# Redesigning a nanobody against a GIY-YIG nuclease family protein

The target was a GIY-YIG nuclease family protein from Pseudooceanicola, possibly a single domain of it.

Target sequence: MTDMIDFPLDTKADGTLAHAGTSLRFTLLDSLDQLPDHGGLYVLLGSDPEGLKPLAFGATHSLSRLTRGSDFAAALREGFYAVGIAPAPHGAGAQEIVRALGRRHRAPINTRQEALRAIEAAQLPAEVPLAAE

Starting nanobody: QVQLAETGGGLVQPGGARTLSCAASESVSRMRGIGWYRQAPGKPRELVAEILRMLGPNYGDSLKGRFTISRDNAANTVNLQMNNLAPEDTALYYCNAVVVKGPRLYKYWGQGTQVTVSS

The predicted pose of the binder on its target:
Amino acid sequence: MTDMIDFPLDTKADGTLAHAGTSLRFTLLDSLDQLPDHGGLYVLLGSDPEGLKPLAFGATHSLSRLTRGSDFAAALREGFYAVGIAPAPHGAGAQEIVRALGRRHRAPINTRQEALRAIEAAQLPAEVPLAAE
Amino acid sequence: QVQLAETGGGLVQPGGARTLSCAASESVSRMRGIGWYRQAPGKPRELVAEILRMLGPNYGDSLKGRFTISRDNAANTVNLQMNNLAPEDTALYYCNAVVVKGPRLYKYWGQGTQVTVSS
Repeated sequence: MTDMIDFPLDTKADGTLAHAGTSLRFTLLDSLDQLPDHGGLYVLLGSDPEGLKPLAFGATHSLSRLTRGSDFAAALREGFYAVGIAPAPHGAGAQEIVRALGRRHRAPINTRQEALRAIEAAQLPAEVPLAAE
Repeated sequence: QVQLAETGGGLVQPGGARTLSCAASESVSRMRGIGWYRQAPGKPRELVAEILRMLGPNYGDSLKGRFTISRDNAANTVNLQMNNLAPEDTALYYCNAVVVKGPRLYKYWGQGTQVTVSS
């Protein structure tokens, strides 16, 4: 039995598509060994007494390498409990979508990365945008 | 909806061993977490051992490697092997299971089985 979790998208966050009532559906994996070799979107989930909570949304060229990334290391520190995956949408910027999801659902790892990028941008002369990770 | 039944408790001499078993009314393979907690009189309930689907076995801090959790999918049980028991292990031992449906967690508890380590 495959479990799914839905997260609504903002209609304006990435300029692509999400309308009121549009959601991105992630497949919850039964084990980390199920992470496929292809690219896609992921959500790293913690838990609290009320349910699953998103820790990070991200996109990667290889989902099987997710456990080597900084989001996963951070999720382990934040109480990683489960992982969901979804196909990357065609024609839309995958990074813009996962950042929009992180903002809308208040994922703490995404929130800290956005805050860090803003702080670093304020400390530089306005030439070089900071990369999300 | 998930019913959990603990067995294996009782009176044990110090230094003894005992295996607790938890039988579940649904497949343990559907559970995102399943394991054991204990509560001694006047103390809060504490984690003894659990099997997390994503991360595997996880043990409470104070067990000193004396306890081992295992899952038997054929018997649909989760077992706690306790070795070298001491009076501080005297407690009511509870089975706990976690099932996920969509964004929600559902936690289920057994009635508990008493382990008493007497001098």

The site comprised the target's N-terminal stretch from M1 to F7, the segments L28 to L32 and S47 to L52, helical L76, and F80 to V83. It mixed hydrophobic strand residues with acidic loop residues such as D3 and D30.

All structures and shifts in binding described here came from computation, not from measurement. Numbering runs sequentially along each chain rather than by an antibody scheme. Every replacement was in the binder, and each candidate was built from and compared with the baseline, the best design so far.

## Candidate 1

Replacing R to F at position 32, R to L at 53, R to K at 104 and L to R at 105 was expected to hurt greatly. Binder R32, in CDR1, had formed salt bridges with target D3 and D30, which phenylalanine cannot make. The candidate yielded no reliable binding geometry, and the starting design remained the baseline.

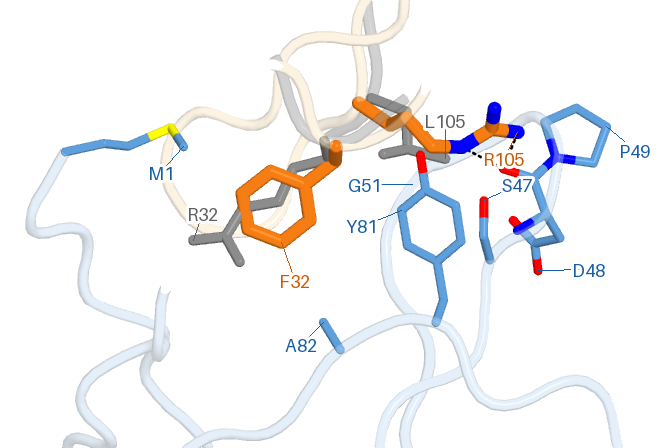
L to R at 105 and R to F at 32 (old side chains gray, new orange), with target residues including S47, D48 and Y81 in blue. Here and below, any dashes link polar atoms that lie close in one sampled model; the text counts only contacts that most of the models share.

## Candidate 2

With R to G at position 32, L to I at 55, R to L at 104 and L to I at 105, the nanobody was predicted to bind much more weakly. Both isoleucines retained hydrophobic packing, I55 against target L76 and F80. Glycine, however, gave up both salt bridges and only grazed target Y81, making it the likeliest cause.

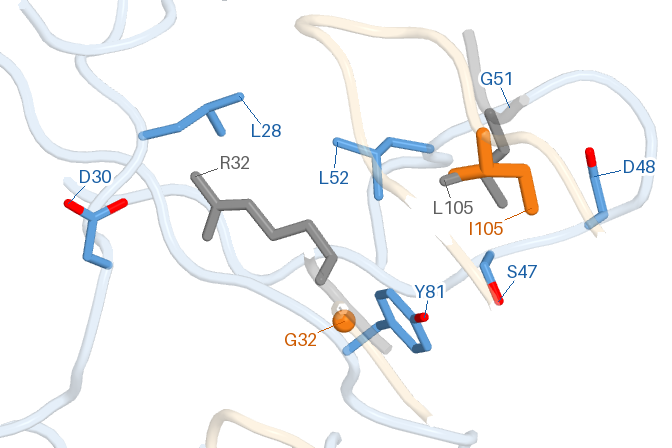
L to I at 105 and R to G at 32, with target D30, S47, L52 and Y81.

## Candidate 3

This candidate combined R to K at position 32, G to P at 33, L to Q at 55 and V to Y at 100, and was predicted to bind far more weakly. The lysine paired with target D30 but not D3, and the glutamine lost target L76. Although the tyrosine gained contacts with target D3, M4 and L28, binder P103 lost its backbone hydrogen bond to target L52.

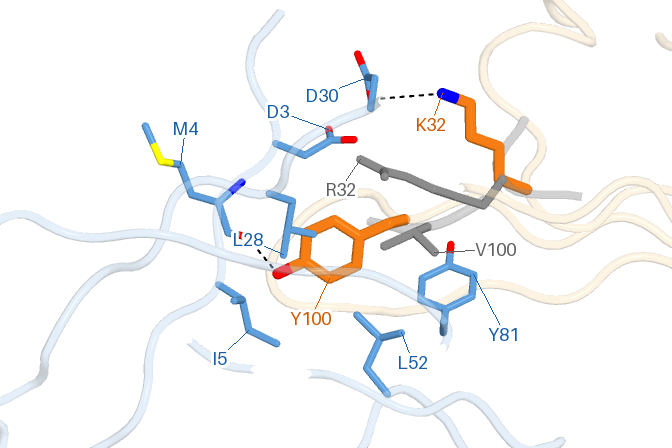
V to Y at 100 and R to K at 32, with target D3, M4, L28 and D30.

## Candidate 4

Together, R to V at position 30, R to H at 53, R to K at 104 and L to V at 105 were expected to hurt badly. Binder L105, in CDR3, had rested against target S47, G51 and Y81. A shorter valine might fill that space less well, but the model was too uncertain to tell.

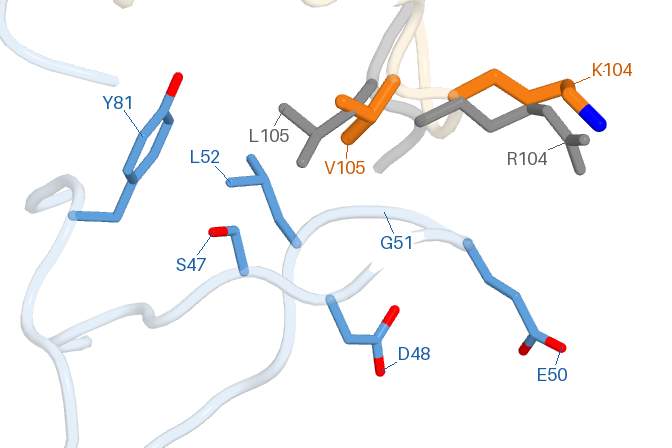
L to V at 105 and R to K at 104, overlaid on the baseline pose, with target S47, E50, G51 and Y81.

## Candidate 5

The replacements were L to Y at position 52, M to V at 54, P to E at 103 and L to T at 105. Predicted binding was much weaker, with no dependable pose. Binder M54, in CDR2, had spanned target D30, S31 and F80 to A82, a surface that short, branched valine may cover poorly.

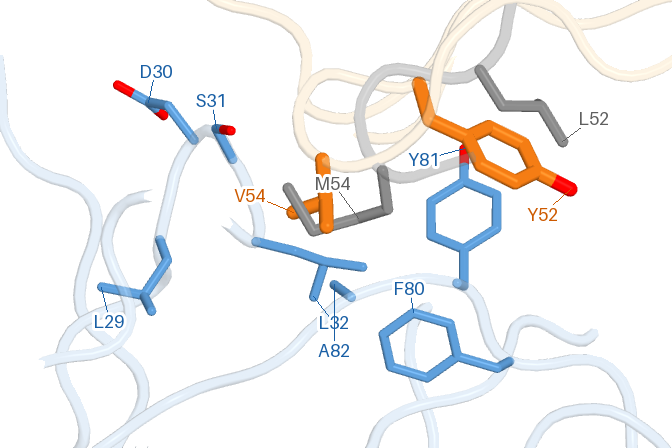
M to V at 54 and L to Y at 52, with target D30, S31, F80 and Y81.

## Candidate 6

A single replacement, V to I at position 98, was expected to hurt greatly. This CDR3 valine had only brushed target Y81, yet the candidate could not be placed with confidence. The contacts did not explain so large an effect from one extra carbon.

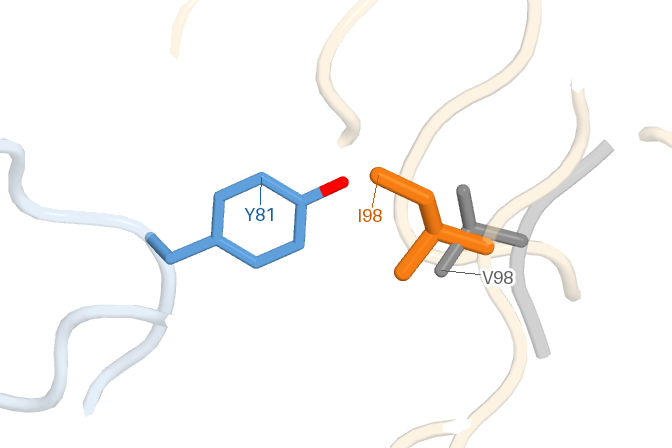
V to I at 98, with target Y81.

## Candidate 7

Carrying R to N at position 32, V to W at 98, G to F at 102 and R to K at 104, the nanobody was predicted to bind far more weakly. Asparagine removed the charge facing target D3 and D30. The two large rings may also have crowded CDR3, where G102 had skimmed target M4, I5 and L52, though the new geometry was uncertain.

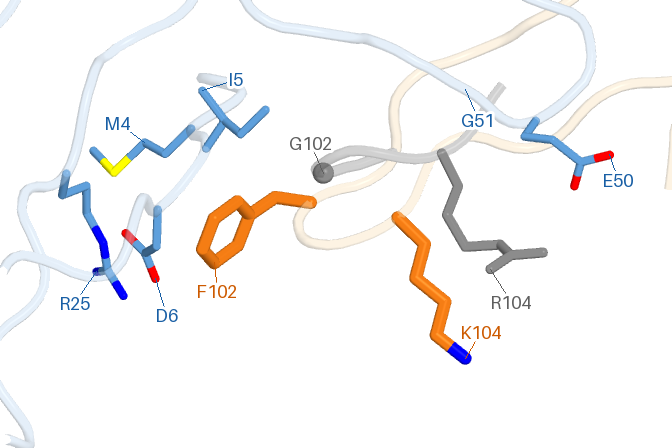
G to F at 102 and R to K at 104, with target M4, I5, E50 and G51.

## Candidate 8

Next came R to Y at position 32, G to L at 33, L to G at 52 and R to L at 53, a set expected to hurt severely. It removed both arginines beside target D30 and changed the bulk of two residues bordering target Y81. Without a trustworthy pose, the new contacts were unknown.

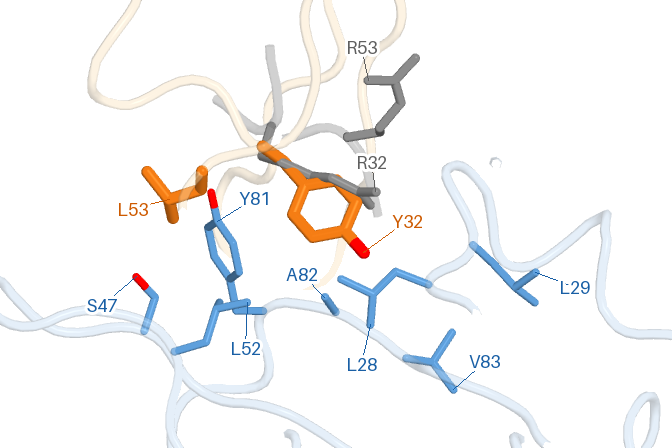
R to Y at 32 and R to L at 53, with target L28, L29, Y81 and A82.

## Candidate 9

After R to T at position 30, L to I at 55, V to A at 98 and G to P at 102, predicted binding was much weaker. No clear pose emerged. Isoleucine at 55 had kept leucine's contacts with target L76 and F80 in candidate 2, so the cause may have lain elsewhere, perhaps in proline restricting CDR3.

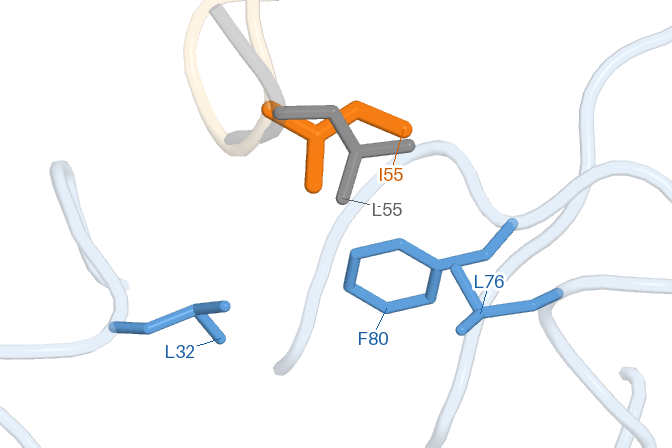
L to I at 55, with target L32, L76 and F80.

## Candidate 10

The combination of L to S at position 52, R to N at 53, R to Y at 104 and L to M at 105 was expected to hurt greatly. Binder R53 had lain against acidic target D30, so losing its charge was one plausible cost. The modelled complex was too uncertain to confirm this.

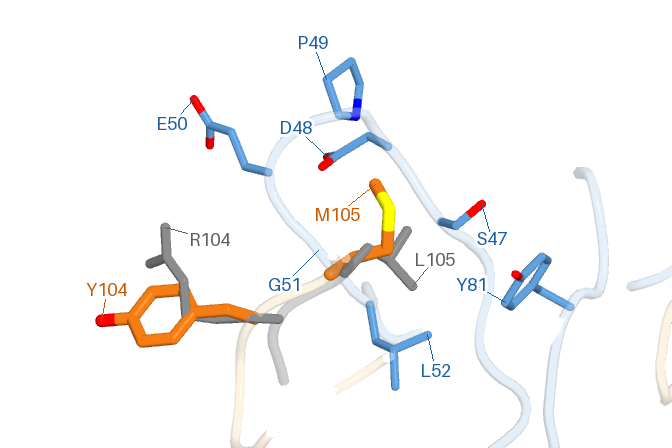
L to M at 105 and R to Y at 104, overlaid on the baseline pose, with target S47, E50, G51 and Y81.

## Candidate 11

On its own, L to R at position 105 gave a nanobody predicted to bind far more weakly, with no settled pose. Leucine had offered a nonpolar surface to target S47, G51 and Y81. A partly buried arginine needs polar partners, which this version of the interface may not have supplied.

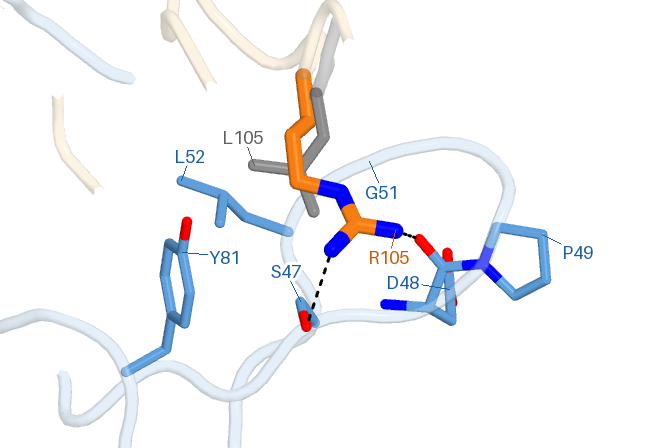
L to R at 105, with target S47, D48, G51 and Y81.

## Candidate 12

Here R to L at position 30, R to L at 53, G to Y at 102 and L to Q at 105 were expected to hurt badly. They removed a positive charge near target D30 and made a side chain facing target Y81 polar. Either might have mattered, but the new contacts could not be reliably assigned.

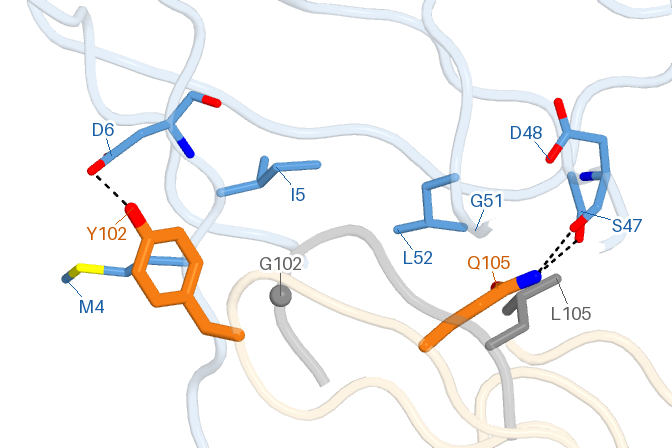
L to Q at 105 and G to Y at 102, with target M4, I5, S47 and G51.

## Candidate 13

With only P to F at position 103, the nanobody was predicted to bind more tightly and became the baseline. Proline had touched target I5 and made a backbone hydrogen bond to target L52. Phenylalanine instead lay against target M4, D6 and R25, bonding backbone to backbone with D6. Its broad ring probably covered the N-terminal strand better.

The pose also shifted: binder R53 gained a salt bridge to target D3, while binder L55 lost contact with target L76.

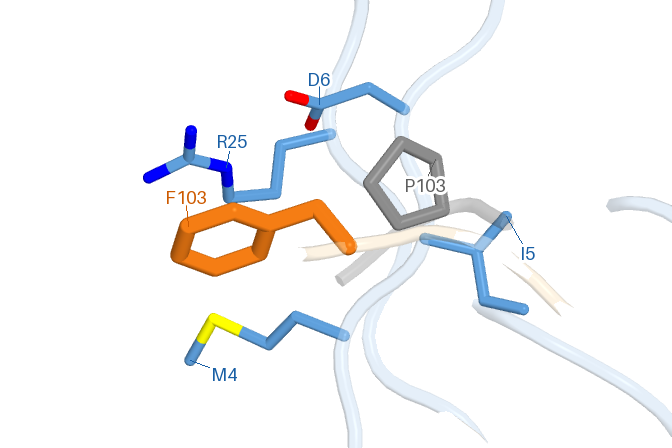
P to F at 103, the old binder overlaid on the new pose, with target M4, I5, D6 and R25.

## Candidate 14

Adding R to W at position 32, M to L at 54, R to Q at 104 and Y to L at 106 was expected to help, and all four were carried forward. Tryptophan gave up arginine's salt bridges but hydrogen-bonded to target D3 and lay against target L28, Y81 and A82. Its large ring and NH donor plausibly suited this mixed surface. Binder L54 kept a subset of methionine's contacts, target D30, S31, F80 and A82, while Q104 and L106 made no lasting contact.

The pose moved again, bringing binder F103 onto target I5 and F7 and breaking the bridge from binder R53 to target D3. No single replacement could be credited.

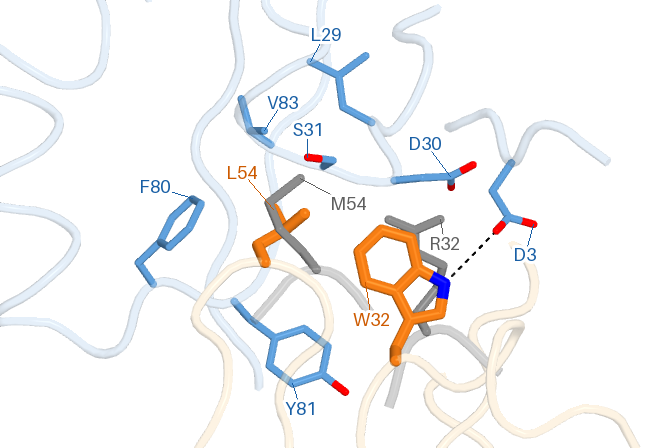
M to L at 54 and R to W at 32, with target D3, D30, S31, F80 and Y81.

## Candidate 15

This candidate carried R to F at position 53, L to V at 54, V to W at 100 and F to L at 103. It was predicted to bind much more weakly and lacked a convincing pose. Possible costs included binder R53's salt bridge with target D30 and the ring that had covered target I5, D6, F7 and L52.

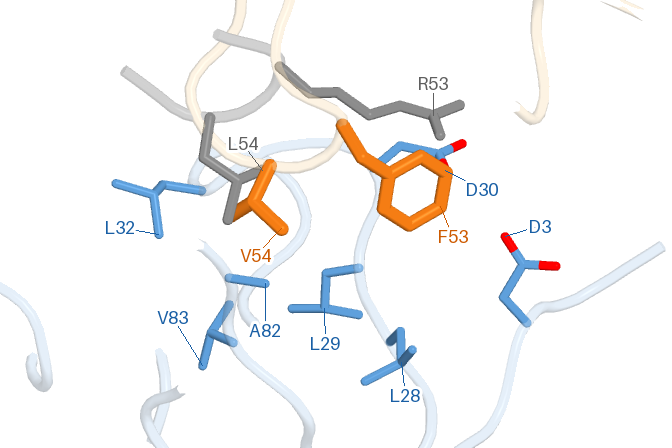
L to V at 54 and R to F at 53, with target D3, L29, D30 and A82.

## Candidate 16

Taken together, L to Y at position 55, V to N at 98, V to M at 100 and G to V at 102 were expected to hurt greatly. Tyrosine hydrogen-bonded to the backbone of target F80, asparagine bonded to target Y81, and methionine reached target D3 and L28. However, position 55 lost target L76, and binder F103 lost both target F7 and its backbone bond to target L52. The gains apparently did not compensate.

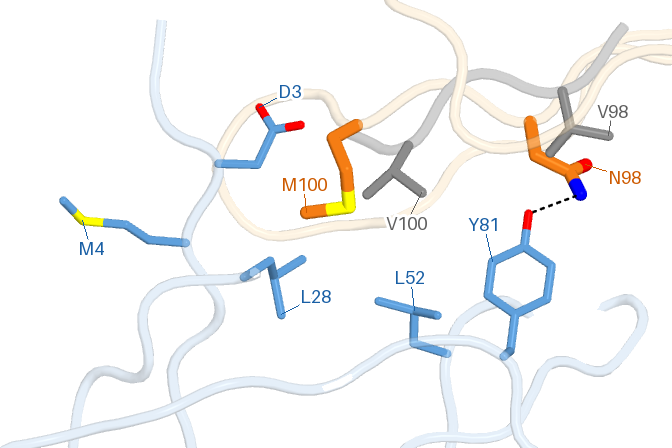
V to M at 100 and V to N at 98, with target D3, L28 and Y81.

## Candidate 17

With G to E at position 33, R to K at 53, L to R at 105 and K to R at 107, the nanobody was predicted to bind more tightly and became the baseline. Where glycine had hardly reached target Y81, glutamate pressed against it and formed a hydrogen bond. Binder K53 preserved the salt bridge to target D30. Binder R105 kept leucine's contacts and added hydrogen bonds to target Y81 and the backbone of target D48. Position 107 still made no consistent contact, and binder L55 lost target L76.

The same replacement at 105 had been expected to hurt in candidate 11. Its new surroundings, perhaps including the negative charge of binder E33, may have accommodated it, though its own contribution here was not isolated.

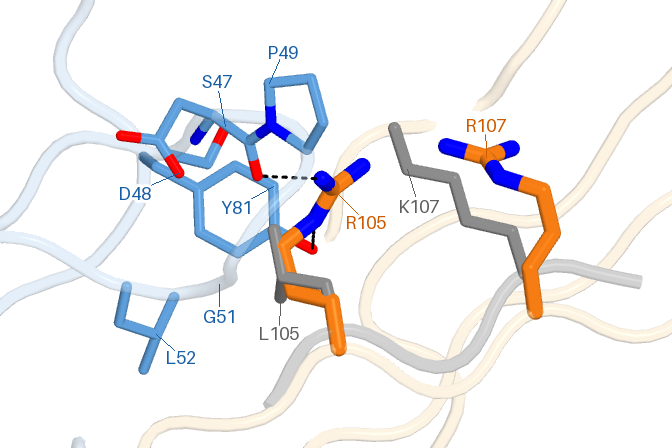
L to R at 105 and K to R at 107, with target S47, D48, G51, L52 and Y81.

## Candidate 18

The replacements L to R at position 54, V to I at 98, V to F at 100 and F to V at 103 were expected to hurt severely, and left the pose uncertain. They put a charge where leucine had met target F80 and A82, enlarged the residue against target L52 and removed the ring from the target's N-terminal strand. They also repeated the replacement from candidate 6.

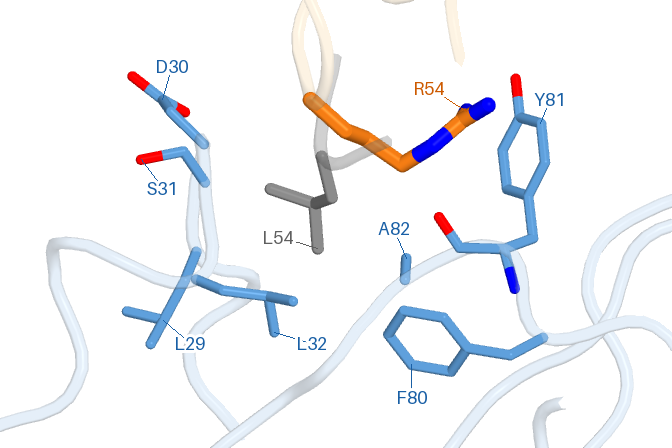
L to R at 54, with target D30, S31, F80 and A82.

## The resulting design

Candidate 17 was the best overall, combining its own replacements with those of candidates 13 and 14. It was predicted to bind far more tightly than the starting nanobody, with a confidently modelled interface.

Final sequence: QVQLAETGGGLVQPGGARTLSCAASESVSRMWEIGWYRQAPGKPRELVAEILKLLGPNYGDSLKGRFTISRDNAANTVNLQMNNLAPEDTALYYCNAVVVKGFQRLRYWGQGTQVTVSS

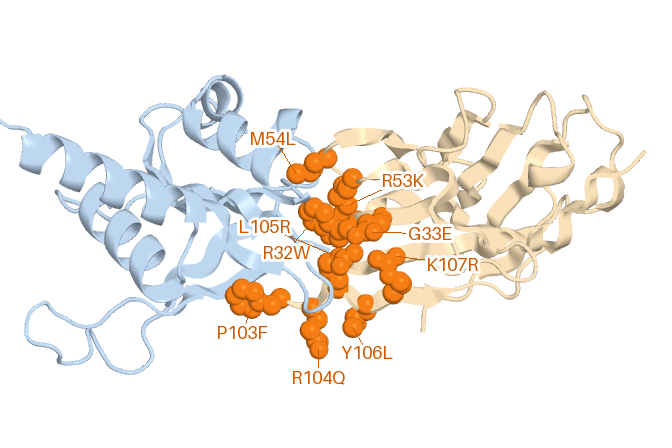
The final complex, with the target pale blue, the binder pale orange and side chains that differ from the start as orange spheres.

## What this target wants from a binder

The predictions favored surrounding target Y81 with side chains that both pack and hydrogen-bond: binder W32, E33 and R105. These are best treated as a set, since R105 alone was expected to hurt the starting design. In CDR2, the favored designs kept a positive residue at 53 beside target D30, and methionine or leucine at 54 with leucine at 55 against target F80. In CDR3, phenylalanine at 103 against the target's N-terminal strand was the only predicted gain traced to a single replacement.

The predictions argued against isoleucine at 98. Less directly, because the replacements came in groups, they also discouraged removing the charge at 53, shortening 54 to valine, enlarging V100 or replacing G102. Extra hydrogen bonds were not enough to improve predicted binding in candidates 3 and 16, where existing CDR3 contacts were disturbed.